Mutating a nanobody against a Brevundimonas FkbM domain protein

The target was a methyltransferase FkbM domain-containing protein from an unclassified Brevundimonas: MVKEFIDSDEYRVASEKRLMWGYTQFGELGMLLNRMCLRASPNPVVVDVGARGRERSNSFDLMRRFSWRGVLIEANPSLIPEIRRDFEGLDITLVEGAVSDYEGEADFHIGINDDVSSLNFENAHAWGDTTATIRVVVRRLASILEENNVPSDFGLLSIDLEGEDVRVLNDMIRNSEFRPRWIVIEASNNFLTRSLHQIGVDPLVAAQYEIVGQTVANLILERRA

The starting binder was a nanobody (VHH) of 124 residues: QVQLQESGGGLVQAGGSLRLSCAASGRTSNIYDMGWFRQAPGKEREFVATVYGSSGDTVYADFVKGRFTLSRDNAKNMVYLQMNSLKPEDTAVYYCGAASLVVYSRSARSYTYWGQGTQVTVSS

The site on the target included strand residues R69, T93 through E96 and V137, helix residues I80, R84, S143, I144, E147 and N148, and loop residues D91, R139 and N149. Numbering is sequential along each chain and follows no antibody scheme. Nothing was measured at the bench, and all structures and outcomes here were computed. The starting nanobody, which the model could not place reliably on the target, served as the first running best.

Step 1 was S110->R in the binder's CDR3 loop. The model said it weakened the interface. A small hydroxyl gave way to a long, positive side chain, but neither version had a dependable pose from which to read a cause. The mutation was dropped.

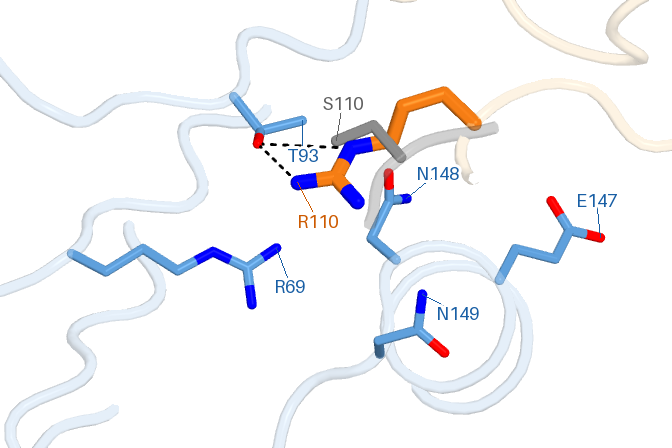
S110->R, with the old side chain in gray, the new one in orange, and target residues R69, T93, E147, N148 and N149 in blue. The close-ups each come from a single predicted structure, whose polar contacts are dashed; the text follows the consensus of the predictions, so the two can differ.

Step 2 paired Y32->E in CDR1 with T112->L in CDR3. The predicted interaction with the target suffered. One mutation traded an aromatic ring for an acid, and the other made a polar position hydrophobic. Placement remained uncertain, neither could be blamed alone, and both were discarded.

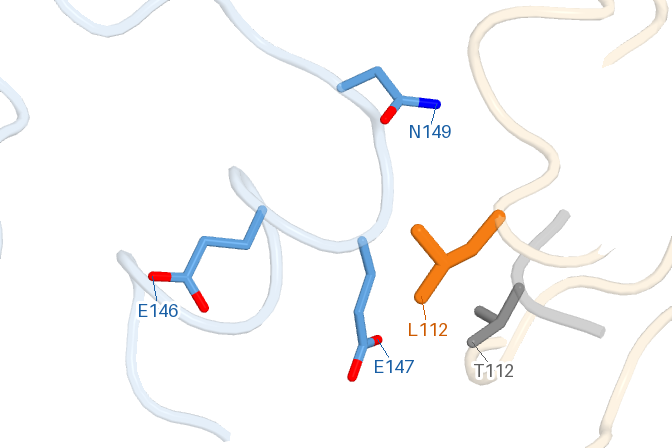
T112->L with target residues E146, E147 and N149.

In step 3, L101->T in CDR3 made predicted binding weaker. Threonine is shorter and more polar than leucine and branches right beside the backbone. No trustworthy contacts showed which difference mattered, and leucine stayed.

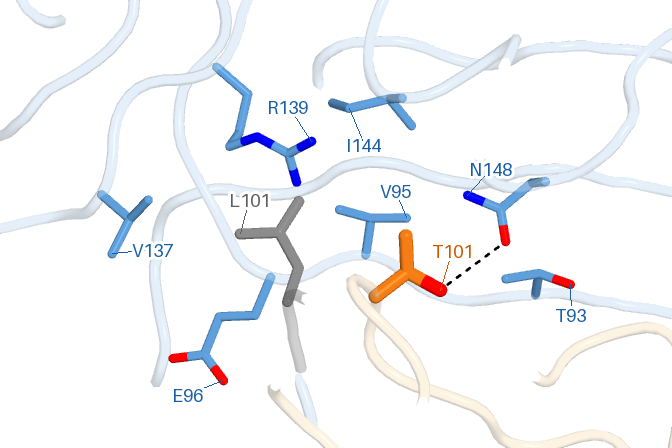
L101->T with target residues including V95, R139 and I144.

Step 4 modeled D57->S in CDR2, which appeared to impair binding. Removing this negative charge left the nanobody's position unresolved, so the loss went unexplained and D57 was kept.

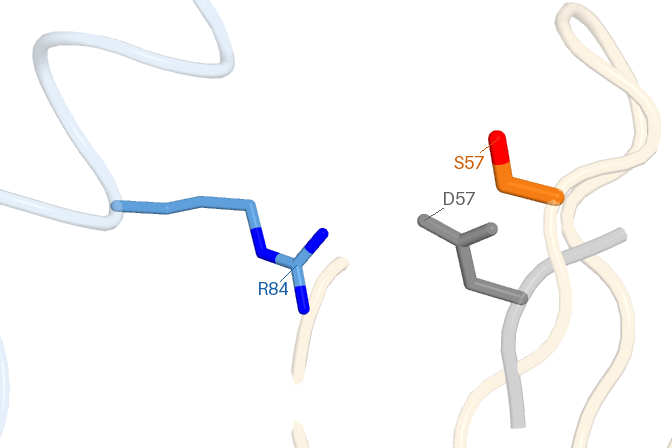
D57->S with target residue R84.

Step 5 was S105->N in CDR3. According to the model, it weakened the interface. The larger amide offered different hydrogen bonding options from the hydroxyl, but no partner could be assigned to either. The starting sequence remained the running best.

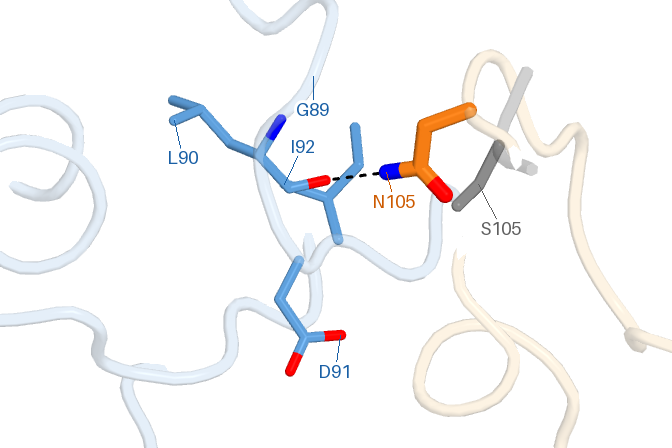
S105->N, with the old binder overlaid on the new pose, and target residues G89, L90, D91 and I92.

Step 6 introduced R109->F in CDR3, and the computed interaction suffered. A flexible, positive side chain became a neutral aromatic one. Neither pose was firm enough to interpret, and arginine was retained.

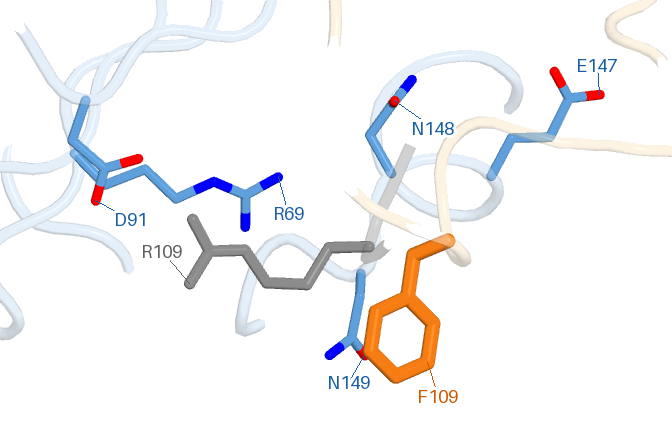
R109->F with target residues R69, D91, E147, N148 and N149.

In step 7, L101->V made modeled binding weaker. Valine kept the position hydrophobic but shared threonine's short, branched shape, suggesting that polarity alone had not caused the loss in step 3. There was no reliable pose to check this against, and the mutation was dropped.

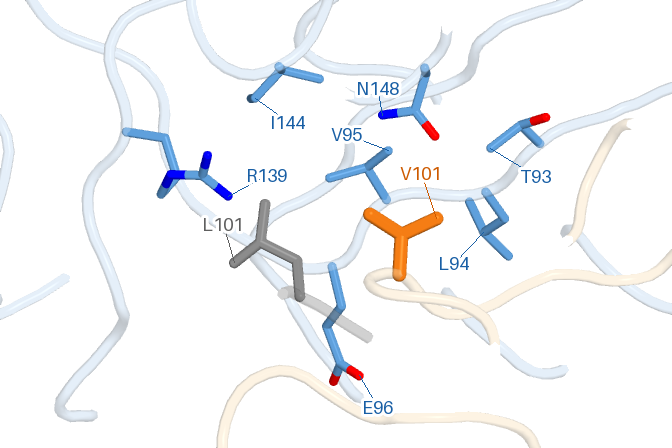
L101->V with target residues including V95, R139 and I144.

Step 8 modeled V102->K together with S105->Y, and the pair appeared to impair binding. They added charge and bulk to CDR3 without settling the nanobody on the target. Their effects could not be separated, and neither was carried forward.

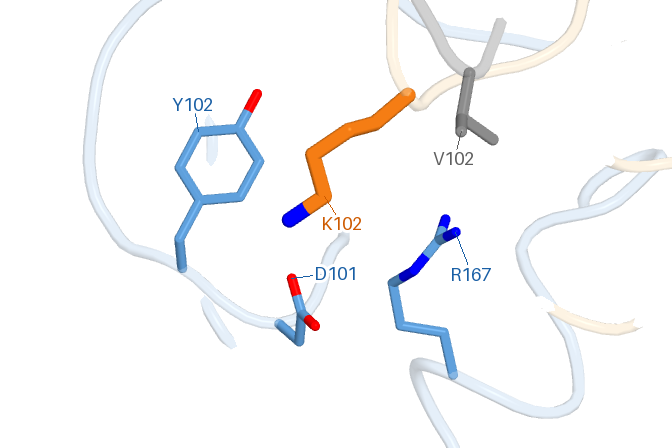
V102->K, with the old binder overlaid on the new pose, and target residues D101, Y102 and R167.

Step 9 was S100->V in CDR3. The model said it weakened the interface. Valine removed a hydroxyl and added bulk near the backbone, though the placement was too doubtful to tie either change to the result. Serine stayed.

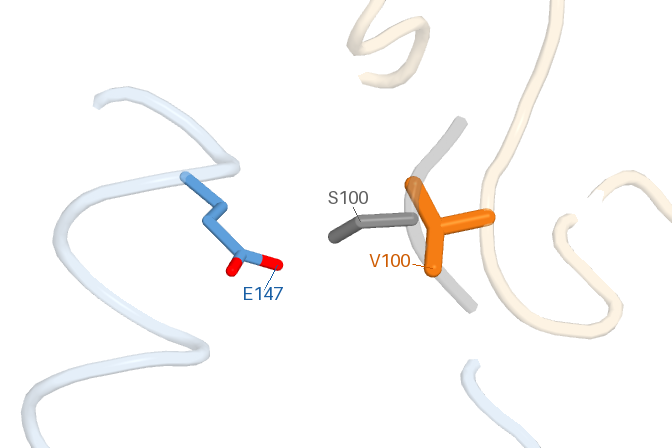
S100->V with target residue E147.

Step 10 introduced L101->M, and the predicted interaction benefited. The leucine version had lacked a dependable pose, whereas this one settled with M101 against target V95, R139 and I144. Methionine is hydrophobic, unbranched and flexible, so it may have reached across this surface in a way that branched leucine, valine and threonine could not. This variant became the running best.

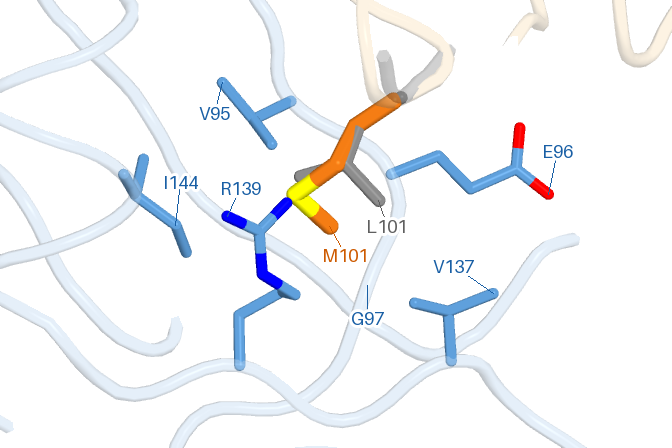
L101->M with target residues including V95, V137, R139 and I144.

In step 11, V103->T in CDR3 made predicted binding weaker than that of the new running best. Binder V103 had rested against target T93 and formed a backbone-to-backbone hydrogen bond with target L94. With threonine, similar in shape but polar, the model lost confidence in the pose. The contacts did not explain why so small a change had that effect, and it was not kept.

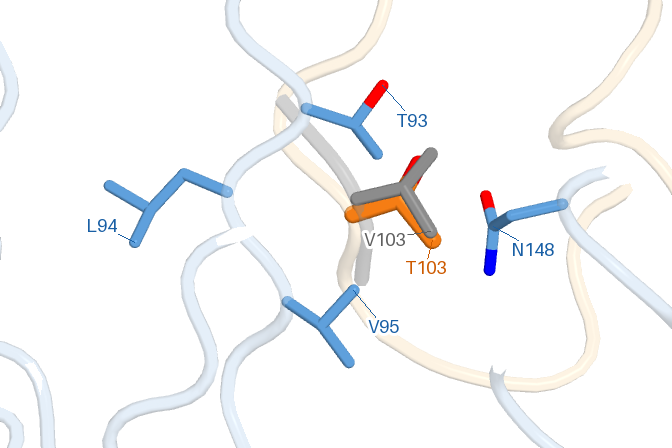
V103->T with target residues T93, L94, V95 and N148.

Step 12 modeled T112->K, which appeared to enhance binding. Binder T112 had only grazed target E147, while K112 lay against that helix residue and formed a salt bridge with it. Lysine's reach and positive charge probably suited the acidic side chain. K112 joined M101 in the running best.

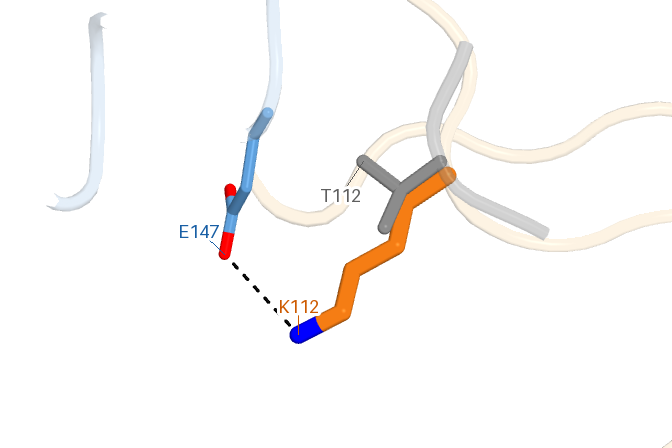
T112->K with target residue E147.

Step 13 combined S100->G with V103->T. The model said the pair strengthened the interface. Binder G100 kept the backbone hydrogen bond to target R139 but lost serine's hydrogen bond to target E147. Binder T103 preserved valine's contact with target T93 and its backbone bond to L94. Meanwhile, binder M101 exchanged its packing against target R139 for packing against E147.

Glycine may have given the loop room to adjust, which would fit the poorer result with bulky valine at position 100. However, S100->G was never tried alone, and V103->T had been tried alone only before K112 was present, so the gain could be credited only to the pair. Both mutations entered the running best.

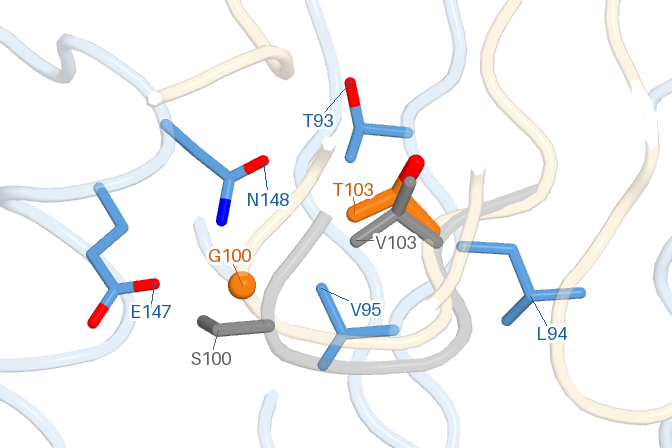
V103->T and S100->G with target residues T93, L94, V95, E147 and N148.

Step 14 introduced Y104->W and R109->E in CDR3, and the computed interaction suffered badly. Binder Y104 had nestled against target I80, R84, L94 and E96 and hydrogen bonded to E96. Binder R109 had formed a salt bridge with target D91 and a backbone hydrogen bond to N149, while touching target R69 despite their like charges. The variant could no longer be placed reliably. Tryptophan is larger than tyrosine and lacks its hydroxyl, and glutamate might have repelled D91, so either mutation could have contributed. Both were discarded.

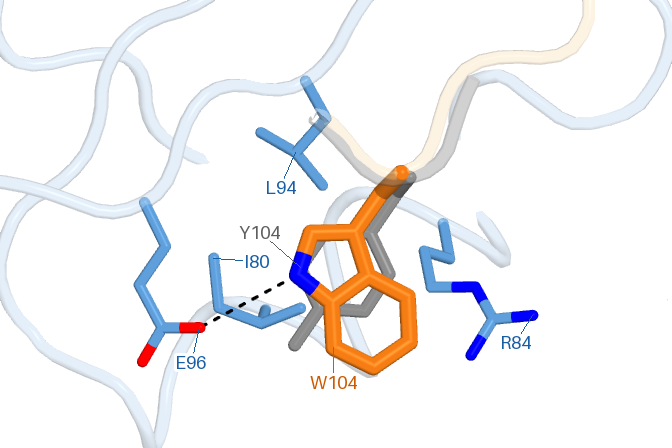
Y104->W with target residues I80, R84, L94 and E96.

In step 15, Y104->R alone made predicted binding far weaker. Tyrosine's contacts with the target helix and strand gave way to an unresolved pose. Arginine could in principle have paired with target E96, but it probably replaced the ring poorly against I80 and L94 and may have brought positive charge close to R84. Tyrosine stayed.

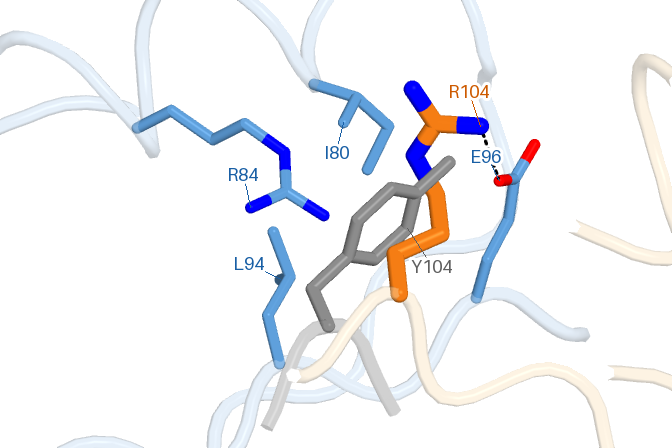
Y104->R with target residues I80, R84, L94 and E96.

The best design overall carried S100->G, L101->M, V103->T and T112->K: QVQLQESGGGLVQAGGSLRLSCAASGRTSNIYDMGWFRQAPGKEREFVATVYGSSGDTVYADFVKGRFTLSRDNAKNMVYLQMNSLKPEDTAVYYCGAAGMVTYSRSARSYKYWGQGTQVTVSS

It was predicted to bind far better than the starting nanobody, although confidence in its modeled interface was only moderate.

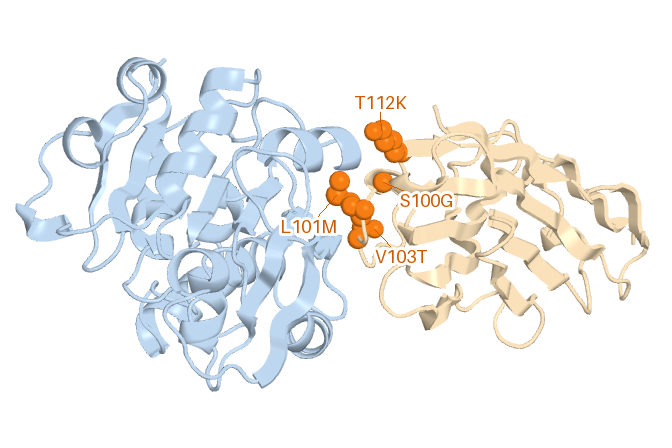
The whole final complex, with the target in pale blue, the binder in pale orange and the side chains that differ from the start as orange spheres.

Taken together, the predictions favored a binder that laid CDR3 along the target strand, with the backbones of binder V102 and T103 hydrogen bonded to those of target E96 and L94, respectively. The best-supported side-chain preferences were flexible, hydrophobic methionine at binder position 101 against target V95 and I144, tyrosine at 104 against target I80, R84, L94 and E96, and a long, positive residue at 112 facing target E147. Glycine at 100 and threonine at 103 were favored as a pair. Polar contacts completed the interface, linking binder R109 to target D91, binder S110 to target T93 and N148, and binder S54 in CDR2 to target E96.

The predictions argued against short, branched residues at binder position 101, valine at 100, phenylalanine at 109 and arginine at 110, as well as D57->S and S105->N, though all of these were judged before a reliable pose emerged. They argued most strongly against replacing binder Y104, whether by arginine alone or by tryptophan alongside an acid at 109.